# A nanobody against redox-active disulfide protein 1

The starting design is a 118-residue nanobody modelled against redox-active disulfide protein 1 of Ferroglobus placidus. Its framework, CDR1 and CDR2 lie along a target helix, while CDR3 reaches the loop that follows.

Target sequence: MKFLMNNKSIFTDFDKTDKMLYIPPLEVKMEVRKMVVIKLLTSPTCPYCPRAREVLRKFAQERDDVIVVELSVTTEEGLKEAMKYGISGVPAIIINDRYVLLGVPRIEELRRLVEEAKGVIA

Starting nanobody: QVQLQESGGGLVQAGGSLRLSCAASGSISSDNFMGWYRQAPGKEREFVAAITSEGTTAYADSVKGRFTISRDNAKNTVYLQMNSLKPEDTAVYYCAVIVLGYGGARYWGQGTQVTVSS

In silico complex, binder last:
């Protein structure tokens, strides 16, 4: 195994209940906040996808303005996203249908891009 | 290195049909997607349809129901059957092969013109 060992893709779905989807009381009536959707593209045999998933889980736990959705590229929706953004490797992270990161993301990059995405939405 | 050879484009009346083909040669791992993008003058290249080696398909909303993608894995060839063509389908259609992996690659064909007249 080597990595040179390239990541090979095969798909894993996440159970939504593992998620970082969380619905705090403040969504009920008082928000003007902007939500950022992060899509994590994965495949079942991708050796680095578990690490990317864990980074995103921790990132979303520390905040209330991010929803993470995992999409396997073996599904129609994941394939559509991969082709739409020209993605040729996994893990890949798509932020608000605008920014693409390839590989395991760093938390600092995620923070910066989420704030940029919130500014562009306006 | 992968080379792609496209064929099947041309001029057709609105409501008509065309079938595009793209044969891939060279070394390709078994984990790949094949598909089609298109680019109209003055617009960005957009996704049209894709198919995995296991047969999962995806389509852009603007073509779903009218276009059908298929592939022959033994020949490394992808096909796009385009029915009920509209003038807004006019574009250069590019075949793409995406080889997944760390350092994975995307290969493009040279493009084939499709022109749909009213």
């Amino acid at each position: 195994m080597k990595f040179l060992m390239n990541n090979k893709s095969i798909f894993t779905d996440f159970d939504k209940t593992d998620k970082m989807l969380y619905i705090p009381p403040l969504e009920v009536k008082m928000e003007v906040r902007k939500m950022v959707v992060i899509k994590l593209l994965t495949s079942p045999t991708c050796p680095y996808c578990p690490r990317a998933r864990e980074v995103l889980r921790k990132f979303a736990q520390e905040r209330d303005d991010v929803i993470v959705v995992e999409l396997s590229v073996t599904t129609e929706e994941g394939l559509k996203e991969a082709m739409k953004y020209g993605i040729s490797g996994v893990p890949a992270i798509i932020i608000n249908d605008r920014y693409v990161l390839l590989g395991v993301p760093r938390i600092e990059e995620l923070r910066r891009l989420v704030e940029e995405a919130k500014g562009v939405i306006a | 290195q992968v080379q792609l050879q496209e064929s099947g484009g041309g001029l057709v009346q609105a409501g008509g049909s065309l079938r595009l083909s793209c044969a891939a040669s060279g070394s390709i791992s078994s984990d790949n997607f094949m598909g089609w993008y298109r680019q109209a003058p003055g617009k960005e290249r957009e996704f049209v349809a894709a198919i995995t080696s296991e047969g999962t398909t995806a389509y852009a909303d603007s073509v779903k129901g009218r276009f059908t993608i298929s592939r022959d894995n033994a020949k490394n060839t992808v096909y796009l059957q385009m029915n009920s063509l509209k003038p807004e389908d006019t574009a250069v259609y590019y075949c793409a092969v995406i080889v997944l992996g760390y350092g994975g690659a995307r290969y493009w064909g040279q493009g084939t013109q499709v022109t749909v007249s009213s």

All structures and binding outcomes here are computer predictions, not measurements. Residues are numbered sequentially along each chain, not by an antibody scheme.

Binder residues Phe33, Tyr37, Phe47, Ala50, Thr52, Ala58 and Ile98 surround the target's Leu79 and Met83. Nearby, binder Asp61 and Lys64 form salt bridges with target Lys80 and Glu76, respectively. Each variant is made from, and compared with, the best design so far, called the parent. Mutations are always in the binder.

## The helix face and the CDR3 edge

Problem: Is the nanobody predicted to bind better with Phe33 to Met and Gly35 to Met?

Solution: No, far worse. In the parent, Phe33 rests on target Val73, Leu79 and Met83, and Gly35 grazes Met83. The variant has no reliable placement, so crowding by the added side chain at 35 is only a possibility.

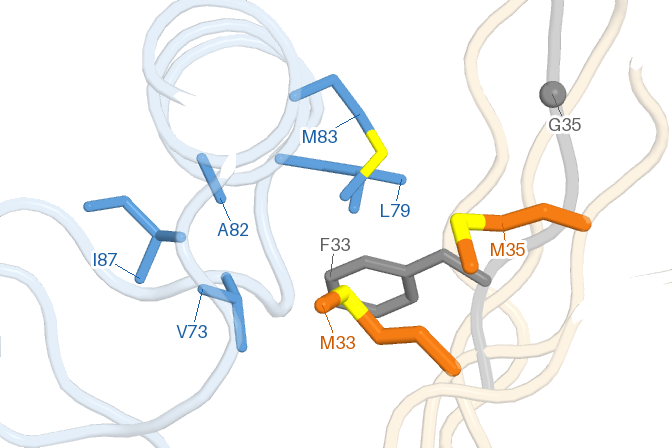
Phe33 to Met and Gly35 to Met, with old side chains gray, new ones orange, and target residues including Val73, Leu79 and Met83 blue. Here and below, any dashes link polar atoms that lie close in one sampled model; the text follows the consensus of the predictions, so the two can differ.

Problem: Where does the variant with Val99 to Thr and Tyr102 to Val stand in predicted binding?

Solution: About level with the parent, which stays. Either residue at 99 just brushes target Ser88. Position 102 loses its faint contact with target Tyr48, and binder Leu100 stops packing against Ser88, at little apparent cost.

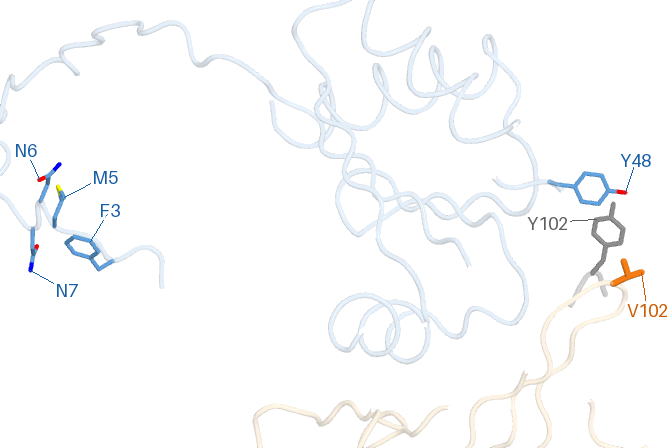
Tyr102 to Val, with target Phe3, Met5 and Tyr48.

Problem: How does Ala58 to Phe look for binding?

Solution: Very poor; predicted binding deteriorates sharply. The alanine methyl sits against target Leu79 and Lys80, and with phenylalanine the complex cannot be modelled with confidence. The ring probably needs more room than the helix leaves.

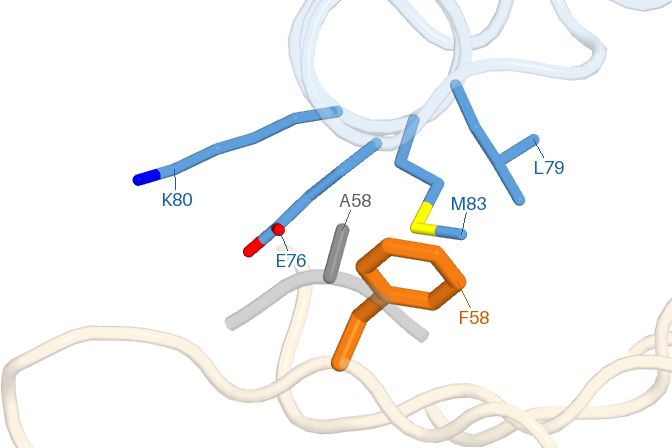
Ala58 to Phe, with target Glu76, Leu79, Lys80 and Met83.

Problem: Is binding expected to improve with Gly101 to Asn?

Solution: No, it is about the same, and the parent stays. Glycine skims target Ser88 and Gly89, asparagine only Gly89. Binder Tyr102 gains packing with target Pro47 while binder Phe33 loses it with Met83, perhaps an even trade.

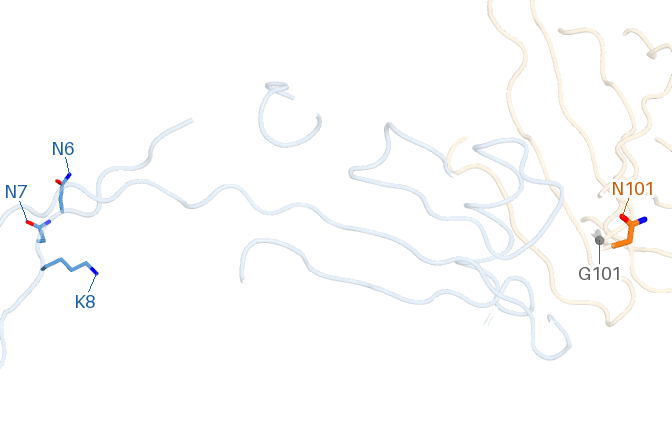
Gly101 to Asn, with target Asn6, Asn7 and Lys8.

Problem: Where do Gly35 to Ser and Leu100 to Pro leave predicted binding?

Solution: Behind the parent. Serine, like glycine, hardly meets target Met83, but binder Tyr37 no longer packs against that methionine. Proline keeps only a trace of leucine's contact with target Ser88. Either loss could account for the decline.

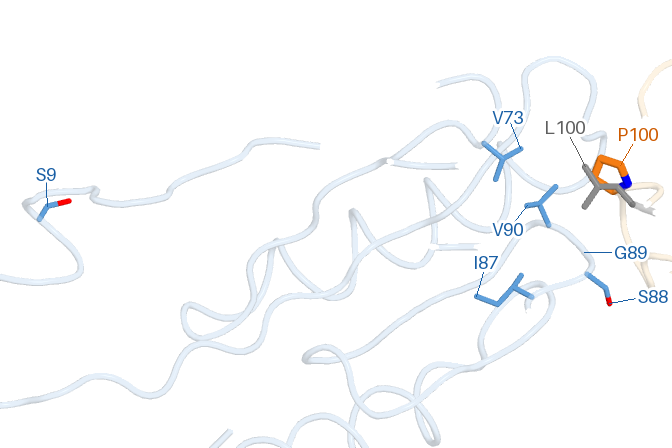
Leu100 to Pro, with target Val73, Ser88, Gly89 and Val90.

Problem: How do Asp31 to Thr and Ala50 to Trp look for binding?

Solution: Poor; computed binding falls a long way. Asp31 has no lasting target contact, whereas Ala50 lies against target Leu79 and Met83. No dependable pose emerges, and bulky tryptophan in an alanine-sized space is the likelier cause.

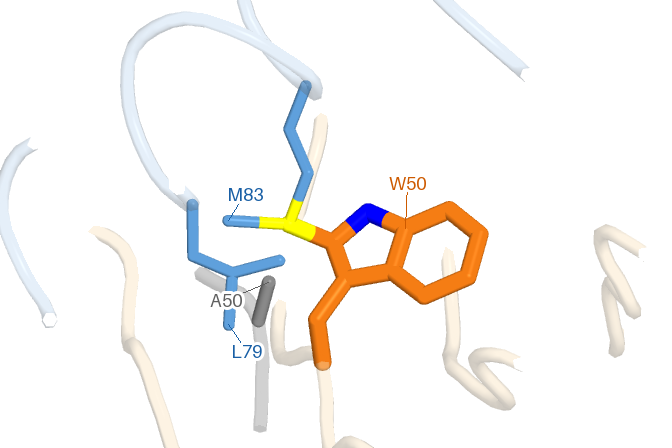
Ala50 to Trp, with target Leu79 and Met83.

Problem: Does modelled binding improve with Tyr59 to Arg and Ala105 to Pro?

Solution: No, it is far worse. Tyr59 only grazes target Lys80, and Ala105 target Ser88, so these contacts do not explain why the variant's placement becomes uncertain. Arginine might repel the lysine, or proline might distort CDR3.

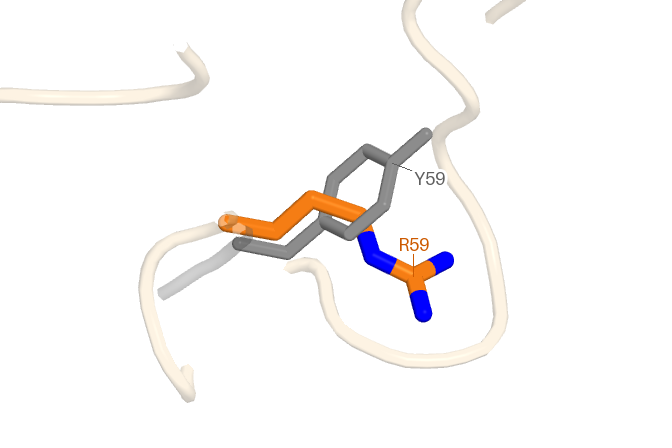
Tyr59 to Arg, with no target residue near enough to draw.

Problem: Where does the variant with Gly101 to Gln and Tyr102 to Thr stand?

Solution: Roughly level with the parent in predicted binding, and it is not kept. Glutamine skims target Ser88 and Gly89 as glycine does, while threonine loses tyrosine's slight touch on target Tyr48. Neither polar side chain finds a firm partner.

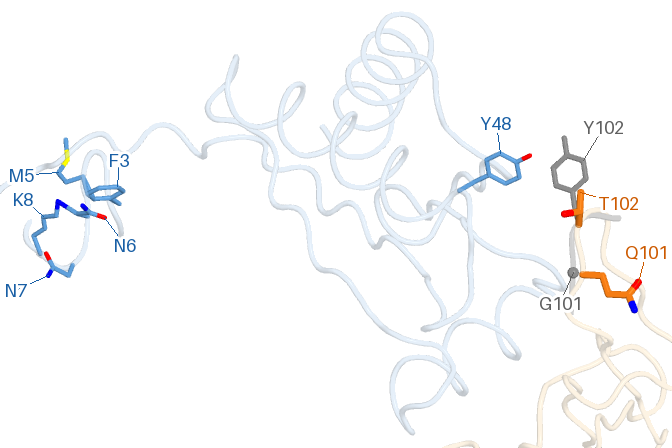
Gly101 to Gln and Tyr102 to Thr, with target Asn6, Asn7, Lys8 and Tyr48.

Problem: How does Tyr102 to Thr look on its own?

Solution: Unremarkable, with predicted binding essentially unchanged, so the parent stays. Both side chains make only glancing contact with target Tyr48. Together with the earlier variants, this suggests that the ring at 102 contributes little in this parent.

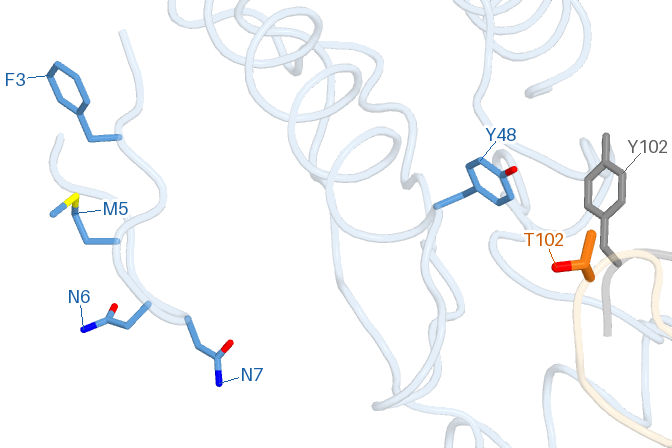
Tyr102 to Thr, with target Phe3, Met5 and Tyr48.

## Around target Met83 and along CDR2

Problem: Is the nanobody predicted to bind better with Ile98 to Glu?

Solution: No, worse. Isoleucine packs against target Met83 and Ser88, while glutamate merely brushes these and Ile87. Binder Phe33 also loses its packing with target Val73, although binder Asp31 gains a hydrogen bond to target Thr45. A carboxylate is costly to remove from water and probably suits this largely nonpolar spot poorly.

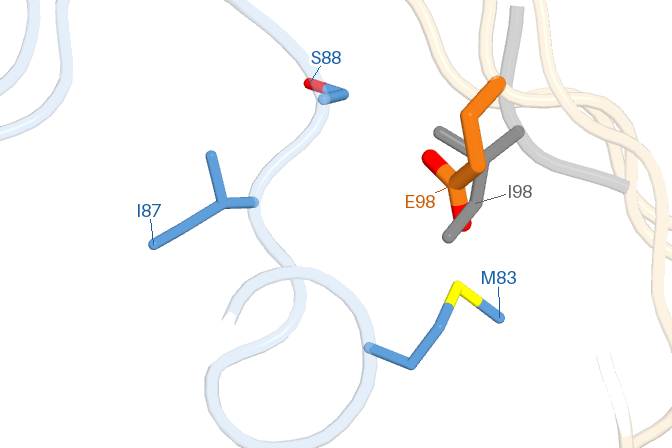
Ile98 to Glu, with target Met83, Ile87 and Ser88.

Problem: Where do Ala50 to Gly and Val99 to Ile leave predicted binding?

Solution: Ahead, and this variant becomes the parent. Without its methyl, position 50 only grazes target Leu79 and Met83, while 99 remains marginal at target Ser88. Binder Thr56 gains packing with target Glu76. Glycine may let CDR2 settle differently against the helix, but neither mutation is tested alone.

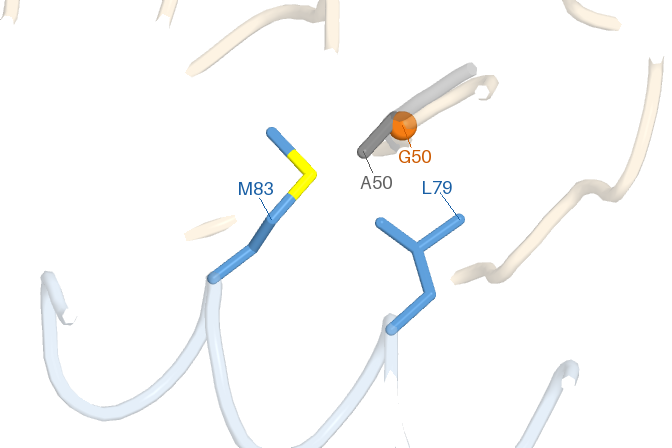
Ala50 to Gly, with target Leu79 and Met83.

Problem: How do Thr56 to Leu and Leu100 to Tyr look for binding?

Solution: Poor; modelled binding deteriorates. Leu56 packs against target Thr74, Thr75, Glu76 and Leu79 but loses threonine's hydrogen bond to the Thr74 backbone. Tyr100 extends beyond target Ser88 to Val73, Gly89 and Val90. The lost bond, or an awkwardly placed tyrosine hydroxyl, may outweigh the wider packing.

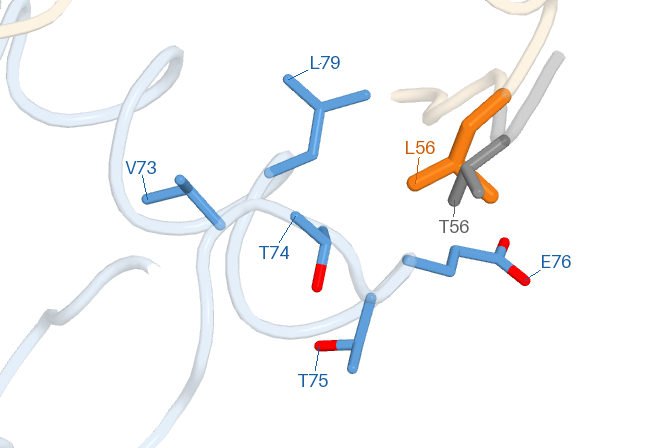
Thr56 to Leu, with target Thr74, Thr75, Glu76 and Leu79.

Problem: Is binding expected to improve with Thr56 to Glu and Tyr59 to Trp?

Solution: No, it is worse. Position 56 shifts its hydrogen bond from the backbone of target Thr74 to that of Glu76, bringing two negative side chains close. Binder Lys64 loses its salt bridge to Glu76. Trp59 only skims target Glu76 and Lys80, and binder Phe33 gains contact with target Ala82. Unfavorable electrostatics is a plausible cause, though tryptophan may contribute.

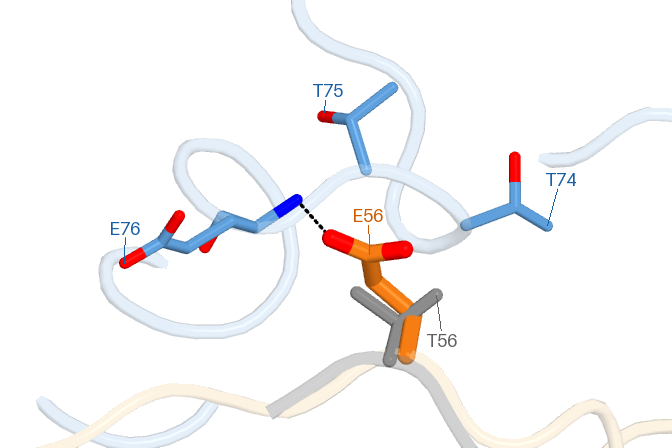
Thr56 to Glu, with target Thr74, Thr75 and Glu76.

## The target's Ser88 loop and the neighbouring helix

Problem: Where does the variant with Gly50 to Ser and Gly104 to Arg stand?

Solution: Far behind the parent in predicted binding. Gly50 lightly touches target Leu79 and Met83, and Gly104 target Ser88. The variant gives no trustworthy pose to inspect. Either glycine may supply clearance or backbone freedom that a side chain removes.

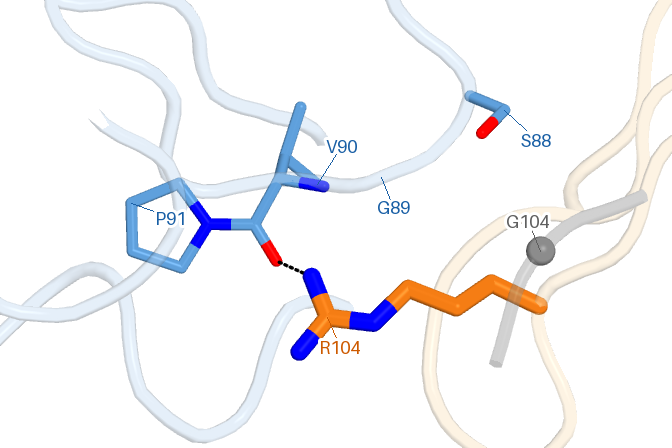
Gly104 to Arg, with target Ser88, Gly89, Val90 and Pro91.

Problem: How does Leu100 to Phe look for binding?

Solution: Promising: predicted binding improves, making this the new parent. Leucine packs only against target Ser88, while phenylalanine adds Val73, Gly89 and Val90. The backbones of binder Gly101 and Gly104 gain hydrogen bonds to Ser88, and binder Ile98 reaches target Gly86. Binder Thr56 gives up packing with Glu76, and binder Arg106 a hydrogen bond to the Gly86 backbone.

The ring seems to seat CDR3 against the target loop. Tyrosine reaches the same residues, so that earlier setback probably reflects its hydroxyl or the accompanying Leu56.

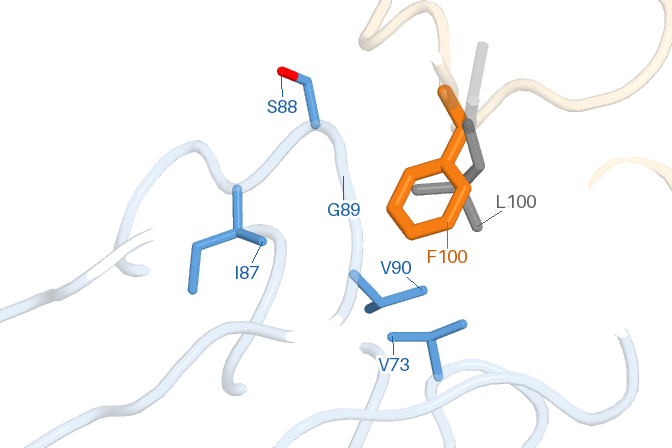
Leu100 to Phe, with target Val73, Ser88, Gly89 and Val90.

Problem: Does computed binding improve with Gly35 to Met and Tyr59 to Leu?

Solution: No, it is far worse. Met35 presses against target Leu79 and Met83, while position 59 still just grazes target Lys80. Binder Phe33 loses Met83 and picks up target Thr74, binder Tyr37 loses its hydrogen bond to the Met83 backbone, and binder Thr52 loses Leu79. Methionine appears to make its contacts by displacing those of its neighbours, although Leu59 may share the blame.

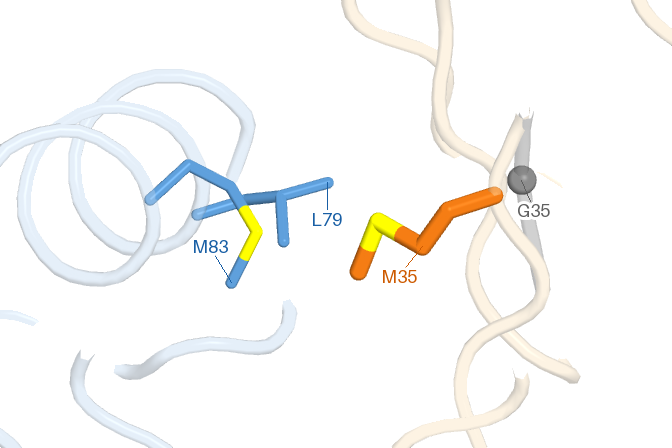
Gly35 to Met, with target Leu79 and Met83 and the old binder laid onto the new pose.

Problem: Where does Gly35 to Asp leave predicted binding?

Solution: Far behind the parent. Glycine lies just within reach of target Met83, and aspartate yields no convincing complex. This single mutation shows that position 35 itself is sensitive. Variants carrying serine or methionine also decline, which suggests a shortage of room, with buried charge a possible further penalty.

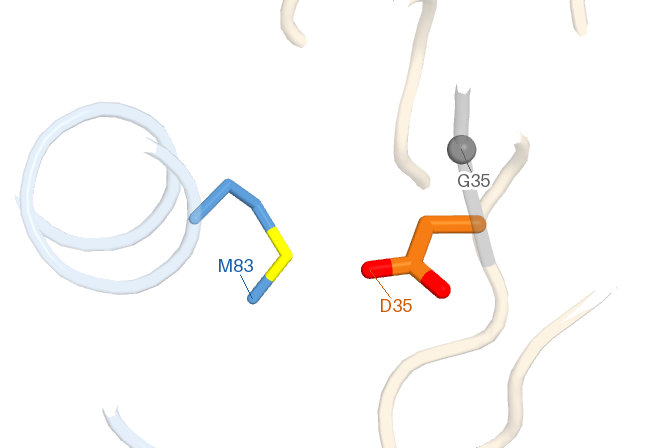
Gly35 to Asp, with target Met83.

Problem: How do Phe33 to Thr and Arg106 to Tyr look for binding?

Solution: Promising: modelled binding improves, and both mutations are kept. Phe33 packs against target Val73, Leu79 and Met83, whereas threonine only brushes the last two. Arg106 rests on target Gly86 and hydrogen-bonds to the Met83 backbone; tyrosine lies along Gly86, Ile87 and Ser88 and bonds to the Ile87 backbone.

Binder Phe100 exchanges target Gly89 and Val90 for Leu79, perhaps using space vacated at 33. Binder Phe47 gains target Lys84, binder Thr56 regains Glu76, and binder Ile98 loses Gly86. The benefit could come from either mutation or both.

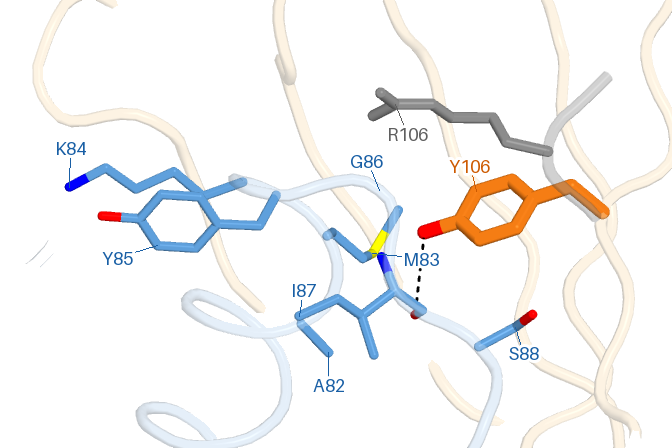
Arg106 to Tyr, with target Met83, Gly86, Ile87 and Ser88.

## The whole interface

The best design carries Phe33 to Thr, Ala50 to Gly, Val99 to Ile, Leu100 to Phe and Arg106 to Tyr. It is predicted to bind far better than the start, and its interface is modelled with confidence.

Final nanobody: QVQLQESGGGLVQAGGSLRLSCAASGSISSDNTMGWYRQAPGKEREFVAGITSEGTTAYADSVKGRFTISRDNAKNTVYLQMNSLKPEDTAVYYCAVIIFGYGGAYYWGQGTQVTVSS

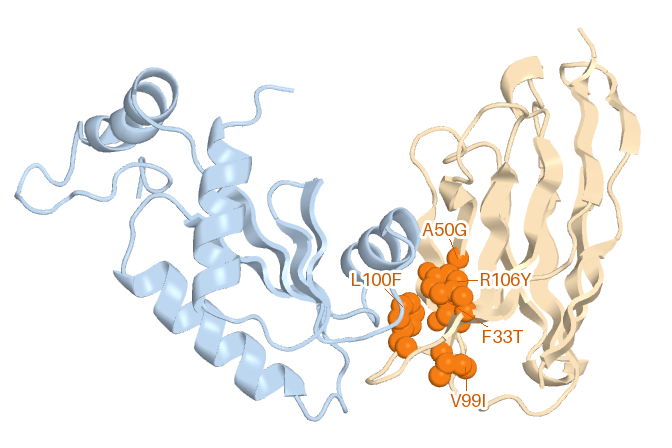
The final complex, with the target pale blue, the binder pale orange and side chains that differ from the start as orange spheres.

The predictions favor a close, largely nonpolar fit around target Leu79 and Met83, supplied by binder Tyr37, Phe47, Thr52, Ala58 and Ile98. They favor glycine at binder position 35, glycine or alanine at 50, a small residue at 58 and a hydrophobic one at 98. A ring at 33 is dispensable, at least alongside Phe100 and Tyr106.

Along the target's Ser88 loop, they favor phenylalanine at binder position 100 and backbone hydrogen bonds from CDR3. Tyrosine at 106 also fits, though it is tested only with Thr33. At the polar rim, the best design retains binder Thr56 bonded to the target's Thr74 backbone, plus the salt bridges from binder Asp61 and Lys64.

They argue against bulk at binder positions 35, 50 and 58, against acids at 35 and 98, and, more tentatively, against proline at 100 or 105 and negative charge beside target Glu76.